The target was UPF0262 protein PHZ_c2197 from Phenylobacterium zucineum. Its site was a mostly helical surface, with a patch of aromatic and aliphatic side chains bordered by charged ones.

Target sequence: MADDARQKHRLQSVELDEESLAAVSRDQEQERQIAIFDLLEDNYFAPEGAEHGPYDLRMGLVENRLVLDVRGPGYERRHILSLSPFRGLIRDYFMICESYYQAIRNSTPAQIEALDMGRRGLHNEASELLQTRLKGKIETDLDTARRLFTLICALHWRG

Starting minibinder, 63 residues: SELERRLARADDILEFLYRMAERFFRRELRTMSAAAAEAQYEADVRRIEQIYAERVRRILESQ

The two are predicted to dock like this:
């Protein structure tokens, strides 16, 4: 089996800091757990200065700031990110999701193609922005950044 | 290849649409009977599979 950076640098768990997150419905909690499962399934997550993982992540929100507490072998760091640059992207994510719901029931395959272009563009933009904001803190690939962005959106899900 | 890329994109759309249908099924359980919500979910899945099949057909015909 080829040994590579993905095997050495991966998240093995993500916990949500319930003290910093608003109380949520069961449906909202399920969306959060689905996003966590997707992120953990296959990821590249390499904190700056860590020799190897696996890593445990604790996520919270404090006054529109994302708090990432990362722990691994010989590594423990808290990283804080402003979510202000993501506000429009998060809103657009939920608008796109609602548009797909309408499209399943009311639209043509061609209209779904157009929505897919918007969804992929949103994910590309959000993934690149997240990589930029994590530069010097945590290295990820684009798929991991995309799934982390989806998890960030799930923290804002209101049903 | 171009063909492979378009088919992979069709598969990605299908996966996303299934996740949307599941999300909305859970939401609809709050406002309608379980039987009605299940019927709507089954209708959504049939629609999703029709969308996918038609998209794959168009991809293959355009190559």
């Amino acid at each position: 089996m080829a040994d590579d950076a993905r095997q050495k640098h991966r998240l093995q768990s993500v916990e949500l800091d319930e003290e910093s997150l608003a109380a949520v419905s069961r449906d909202q909690e399920q969306e959060r757990q689905i996003a966590i499962f997707d992120l953990l399934e296959d990821n590249y997550f390499a904190p700056e200065g860590a020799e190897h993982g696996p890593y445990d992540l604790r996520m919270g929100l404090v006054e529109n700031r994302l708090v990432l507490d990362v722990r691994g072998p010989g590594y423990e760091r808290r990283h804080i990110l402003s979510l202000s640059p993501f506000r429009g992207l998060i809103r657009d994510y939920f608008m796109i999701c609602e548009s797909y719901y309408q499209a399943i029931r009311n639209s043509t395959p061609a209209q779904i193609e157009a929505l897919d272009m918007g969804r992929r563009g949103l994910h590309n933009e959000a993934s690149e922005l997240l990589q930029t904001r994590l530069k010097g803190k945590i290295e990820t690939d684009l798929d991991t950044a995309r799934r982390l962005f989806t998890l960030i959106c799930a923290l804002h899900w209101r049903g | 290849s171009e063909l492979e890329r378009r088919l992979a994109r069709a598969d990605d759309i299908l996966e996303f649409l299934y996740r949307m249908a599941e999300r909305f099924f859970r939401r609809e359980l709050r406002t309608m009977s379980a039987a009605a919500a299940e019927a709507q979910y089954e209708a959504d899945v049939r629609r999703i599979e029709q969308i996918y099949a038609e998209r794959v057909r168009r991809i293959l015909e355009s190559q």

Nothing was measured at the bench: all structures and outcomes were computed. The binder's first helix lay across target Cys97, Tyr100 and Tyr101, while its second covered the target from Ile104 to Glu113. Each variant was built on, and compared with, the best design so far, called the incumbent.

The first variant carried E28D, and the predicted verdict was an equivalent binder. In the binder's first helix, Glu28 had formed a hydrogen bond with target Tyr101 and a salt bridge with target Arg105. The shorter aspartate kept only the bridge, suggesting that the hydrogen bond was dispensable.

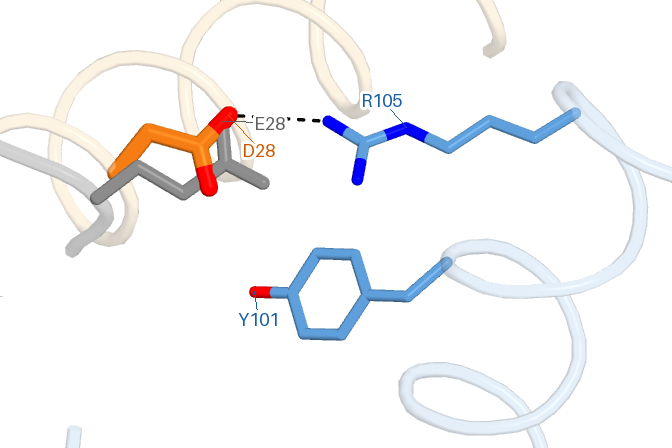
E28D is shown with the old side chain in gray, the new one in orange, and target Tyr101 and Arg105 in blue. The close-ups each come from a single predicted structure, whose polar contacts are dashed; the description keeps to bonds found in a majority of the models.

M20L was modelled as a probable wash. Binder Met20 rested against target Cys97, and leucine kept that contact while adding Tyr100. One hydrophobic side chain apparently stood in for another, and the incumbent stayed.

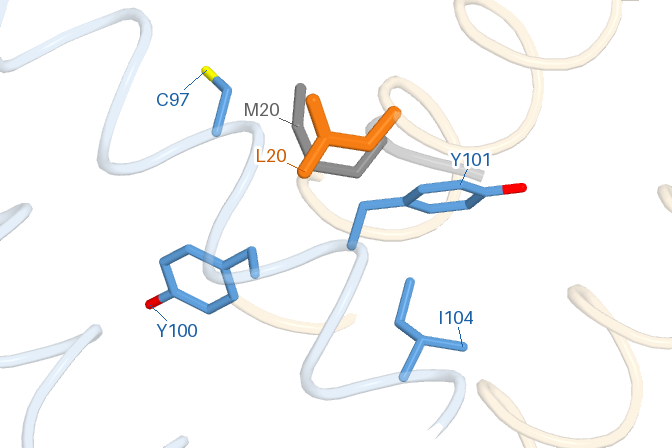
M20L is shown with target Cys97, Tyr100, Tyr101 and Ile104.

With F24L, the binder was predicted to bind far more readily. Binder Phe24 had leaned on target Tyr101, whereas leucine touched both Tyr101 and Arg105. A smaller, branched side chain may have fitted between them better than a rigid ring. This variant became the incumbent.

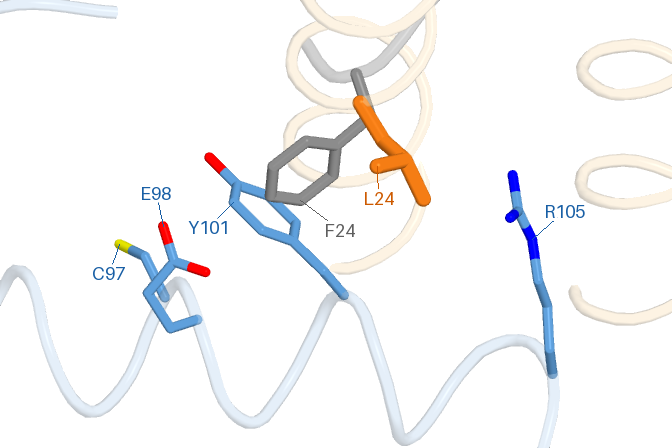
F24L is shown with target Tyr101 and Arg105.

When R23H was made, predicted binding went down. Binder Arg23 had formed a salt bridge with target Glu31 and a hydrogen bond with Tyr93. Histidine hydrogen-bonded to target Glu31 and Tyr101 instead, but the short, mostly neutral ring probably could not replace arginine's reach and charge.

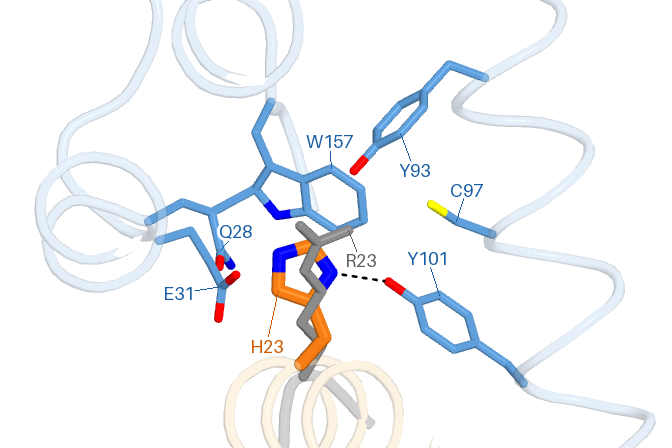
R23H is shown with target Glu31, Tyr93, Tyr101 and Trp157.

R30D/I51Y was expected to leave the binder just as able to bind. Binder position 30 lost its salt bridge to target Asp27, while tyrosine at 51, in the second helix, kept the contact with target Ile112 and added Pro109. The effects may have been small or may have cancelled, and neither change was kept.

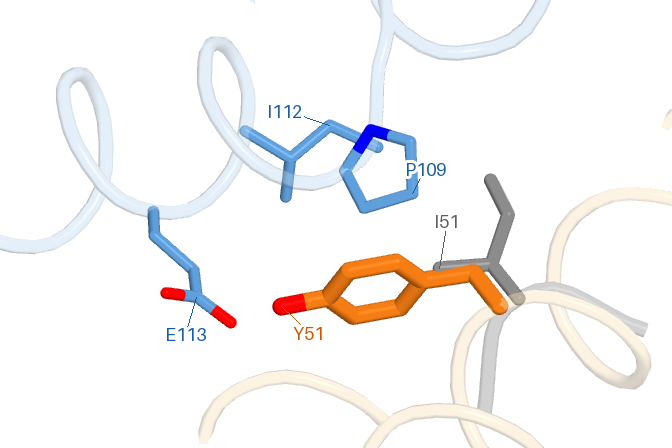
I51Y is shown with target Pro109, Ile112 and Glu113.

For I13Y/R30N, the computed verdict was a comparable binder. Tyrosine at binder position 13 touched target Asp116, as isoleucine had, and also reached Ile112. Asparagine at 30 gave up the bridge to target Asp27, another hint that this pairing was not essential.

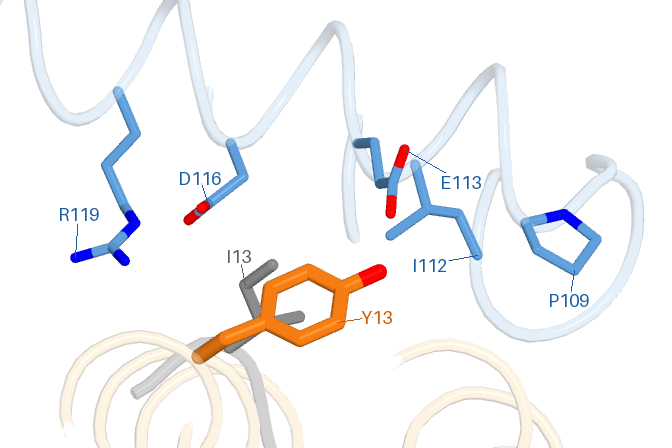
I13Y is shown with target Ile112 and Asp116.

L17K/M20Y was modelled as a large impairment. Binder Leu17 had touched target Tyr100, and binder Met20 had nestled among target Cys97, Tyr100 and Tyr101. The variant could not be placed reliably, so its contacts were unknown. A charge or a bulky ring in this hydrophobic centre could plausibly have caused the loss.

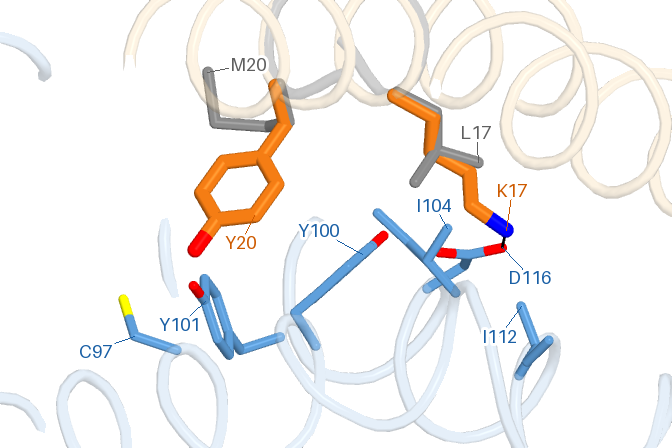
L17K/M20Y is shown near target Cys97, Tyr100 and Tyr101, with the old binder laid onto the new pose.

Carrying R47K, the binder was predicted to bind as before. Its Arg47, in the second helix, had hydrogen-bonded to the target backbone at Ile104 and Ser107. Lysine kept the charge but only grazed that stretch, so those bonds seemed to contribute little.

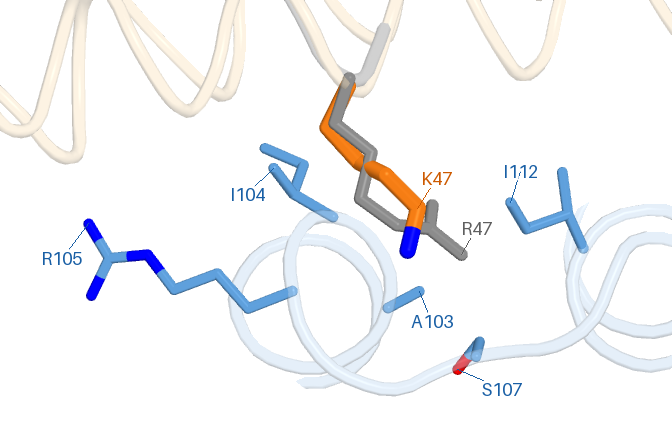
R47K is shown with target Ile104, Arg105 and Ser107.

Making Y18L/R55I raised predicted binding. Binder position 18 had no lasting target contact with either side chain. At 55, isoleucine replaced a salt bridge to target Glu113 with packing against the same residue, and neighbouring binder Glu54 gained contact with target Pro109. Snugger packing may have helped, but neither change was tested alone. Both entered the incumbent.

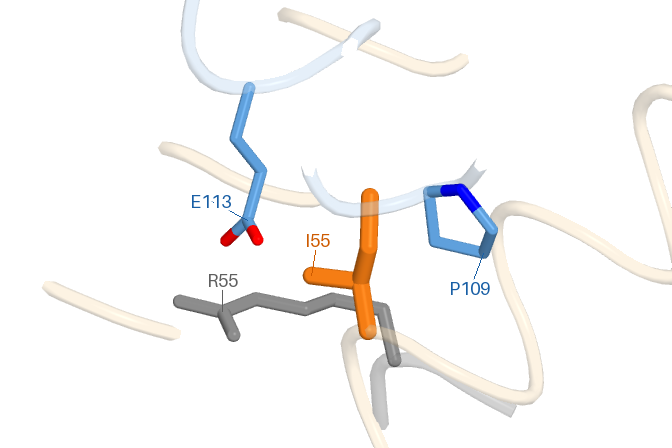
R55I is shown with target Pro109 and Glu113.

F16K/R19L was expected to leave the binder less able to bind. Binder Phe16 had lain against target Tyr100 and Arg119, and lysine kept both contacts but brought a positive charge beside that arginine. Leucine at 19 also lost the salt bridge to target Asp38. Either electrostatic cost could have mattered.

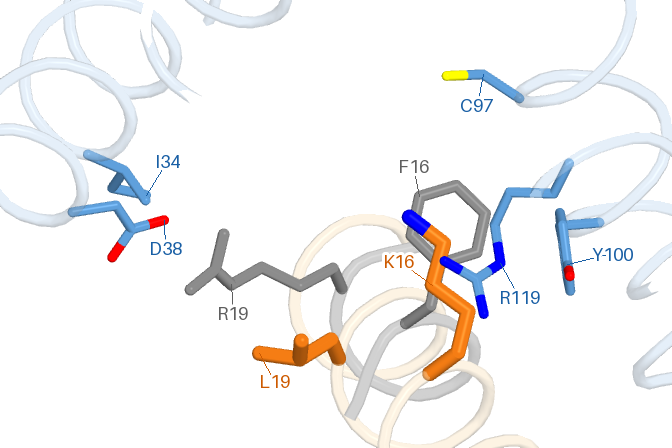
F16K/R19L is shown with target Asp38, Tyr100 and Arg119.

The predicted verdict on L17M/L24V was an impaired binder. Methionine at binder position 17 retained target Tyr100 and Ile112 and added Ile104. Valine at 24 no longer reached target Arg105, and binder Asp44 lost its packing against target Ile104 and Arg105. Valine may have been too short, though its effect was not isolated.

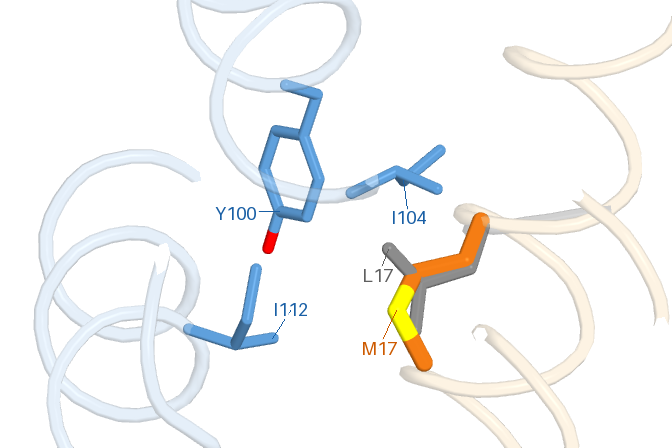
L17M is shown with target Tyr100, Ile104 and Ile112.

F16L/R27N was computed to be a severe impairment. Leucine at binder position 16 still met target Tyr100 and Arg119, but without an aromatic face. Asparagine at 27 lost arginine's salt bridge to target Glu98 and its contact with Tyr101. Both changes plausibly loosened the hold around the two tyrosines.

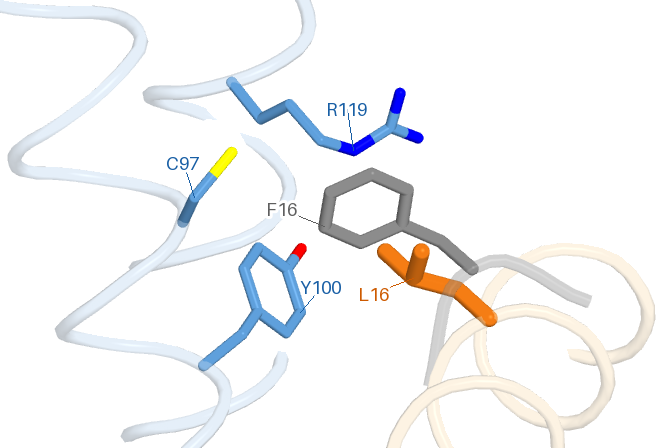
F16L is shown with target Cys97, Tyr100 and Arg119.

With R26E/M32Q, the binder was predicted to bind about as readily. Binder Arg26 had touched target Asp27 and hydrogen-bonded to Gln30. Glutamate lost that bond and put like charges together, which this edge of the site apparently tolerated. Position 32, in the binder's loop, made no stable target contact before or after.

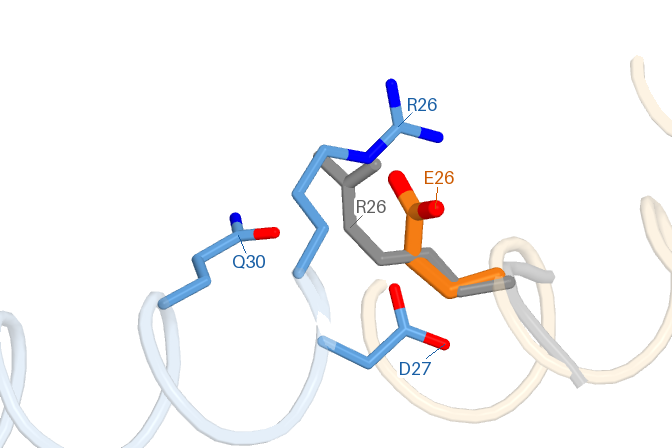
Binder change R26E is shown with the target's own Arg26, Asp27 and Gln30.

When D44E was made, predicted binding fell sharply. Like aspartate, glutamate at this second-helix position touched target Ile104 and Arg105 and formed a salt bridge with the latter, so its own contacts did not explain the result. However, binder Leu24 and Gln40 both lost contact with target Arg105, suggesting that one extra methylene disturbed the surrounding fit.

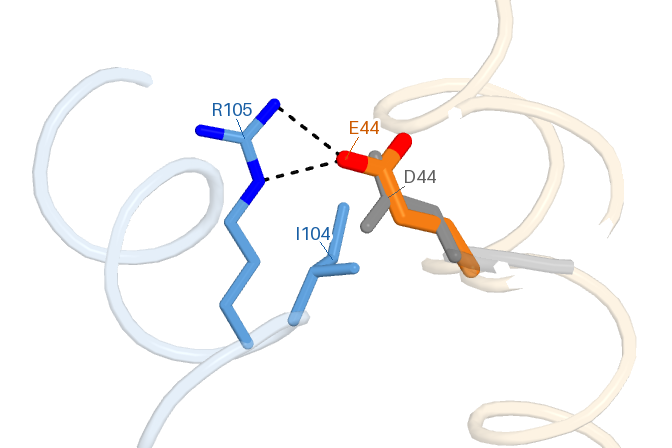
D44E is shown with target Ile104 and Arg105.

R26K was expected to leave the binder equally able to bind. Lysine reproduced arginine's contact with target Asp27 and its hydrogen bond to Gln30, as another long, positive side chain might. The incumbent kept Arg26.

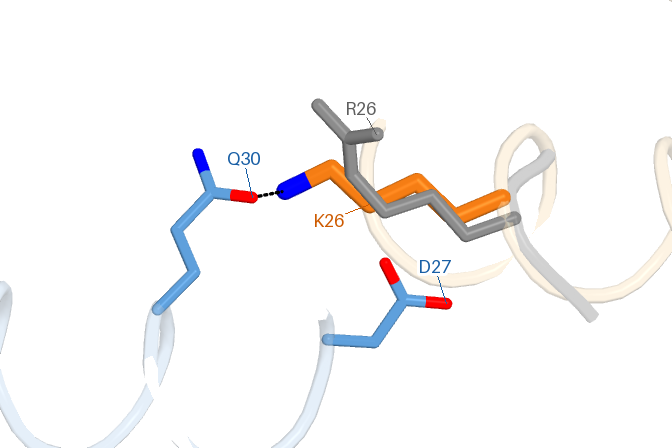
R26K is shown with target Asp27 and Gln30.

For M20I/Q40E, the computed verdict was a weaker binder. Isoleucine at binder position 20 added target Ile104 to methionine's contacts, and glutamate at 40 turned packing against target Arg105 into a salt bridge. Elsewhere, bridges to target Asp38 and Asp27 disappeared while one to Glu31 formed. The local gains may have come at the expense of the wider fit.

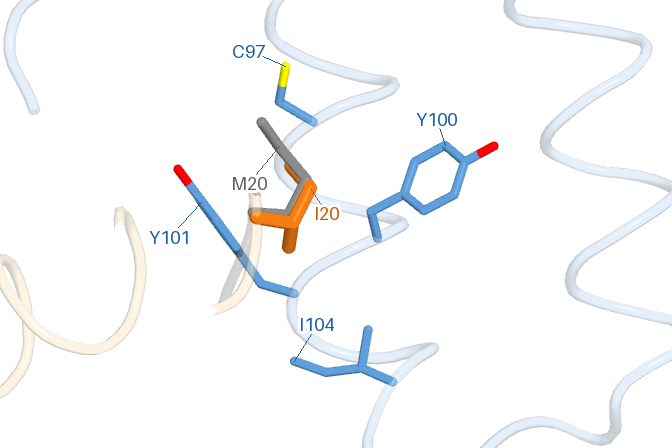
M20I is shown with target Cys97, Tyr100, Tyr101 and Ile104.

F16M/L24F was modelled as a major impairment. Methionine at binder position 16 kept target Tyr100 and Arg119. Phenylalanine at 24 traded target Arg105 for Tyr100 and Ile104, while binder Met20, Arg23 and Arg27 all lost their packing against target Tyr101. This agreed with the earlier preference for leucine, although F16M may have contributed.

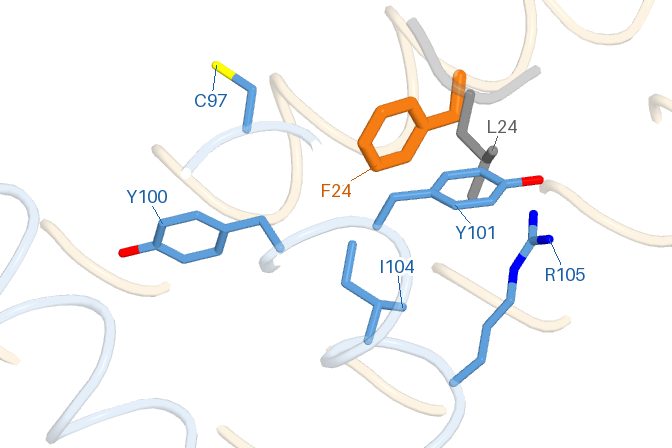
L24F is shown with target Tyr100, Tyr101, Ile104 and Arg105.

Bearing L24W/I51Y, the binder was predicted to bind far less readily. Tryptophan still touched target Tyr101 and Arg105, and tyrosine added a hydrogen bond to the backbone of target Pro109. Since I51Y had been tolerated in another pairing, excess bulk at binder position 24 was the likelier cause.

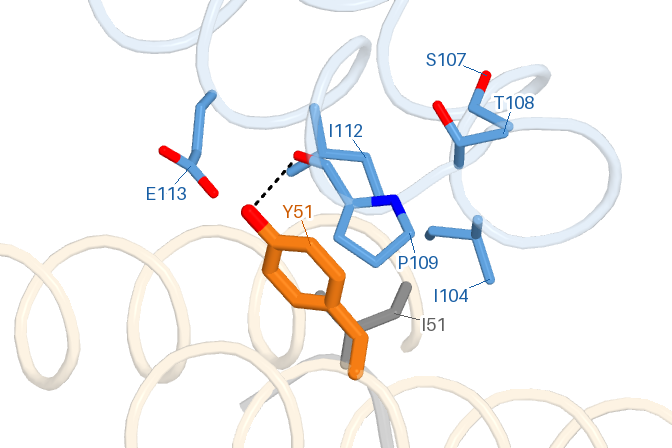
I51Y is shown with target Pro109, Ile112 and Glu113.

Making R19K/V45K raised predicted binding slightly. Binder Arg19 had formed a salt bridge with target Asp38, which lysine only brushed, and binder position 45 had no persistent target contact as valine or lysine. The contacts did not explain the gain. Both changes were kept.

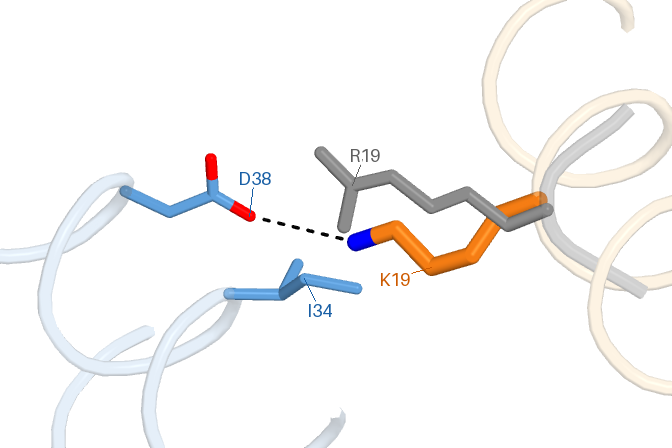
R19K is shown with target Ile34 and Asp38.

The best design overall was therefore Y18L/R19K/F24L/V45K/R55I. It had a confidently modelled interface and was predicted to bind far better than the start.

Final sequence: SELERRLARADDILEFLLKMAERLFRRELRTMSAAAAEAQYEADKRRIEQIYAEIVRRILESQ

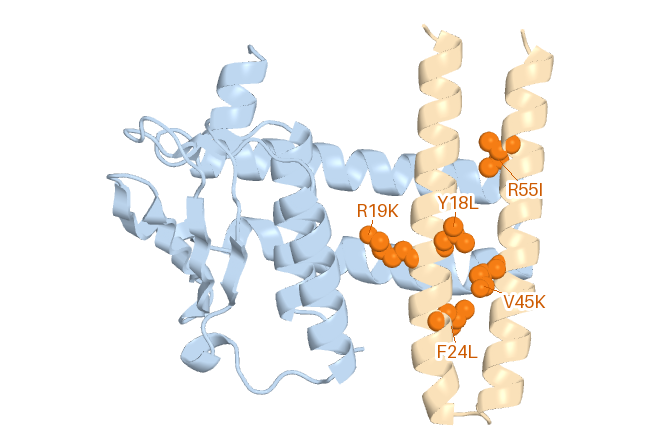
The final complex is shown with the target in pale blue, the binder in pale orange, and side chains that differ from the start as orange spheres.

Against this target, the predictions favored a hydrophobic stripe of binder Phe16, Leu17, Met20 and Leu24 across target Cys97, Tyr100 and Tyr101. The clearest single preferences in the binder were leucine over phenylalanine at 24, arginine over histidine at 23 facing target Glu31, and aspartate over glutamate at 44 facing target Arg105. Paired changes gave less certain support for an aromatic ring at 16, arginine at 27 beside target Glu98, and isoleucine at 55 against target Glu113. Binder positions 26, 28, 30 and 47 tolerated the replacements tried, and 20 accepted leucine.

The predictions argued against variants that put lysine into the hydrophobic stripe, a large ring at 20 or 24, or a shorter side chain at 23 or 27. They generally favored preserving the fit around target Tyr101 and Arg105 over simply adding contacts.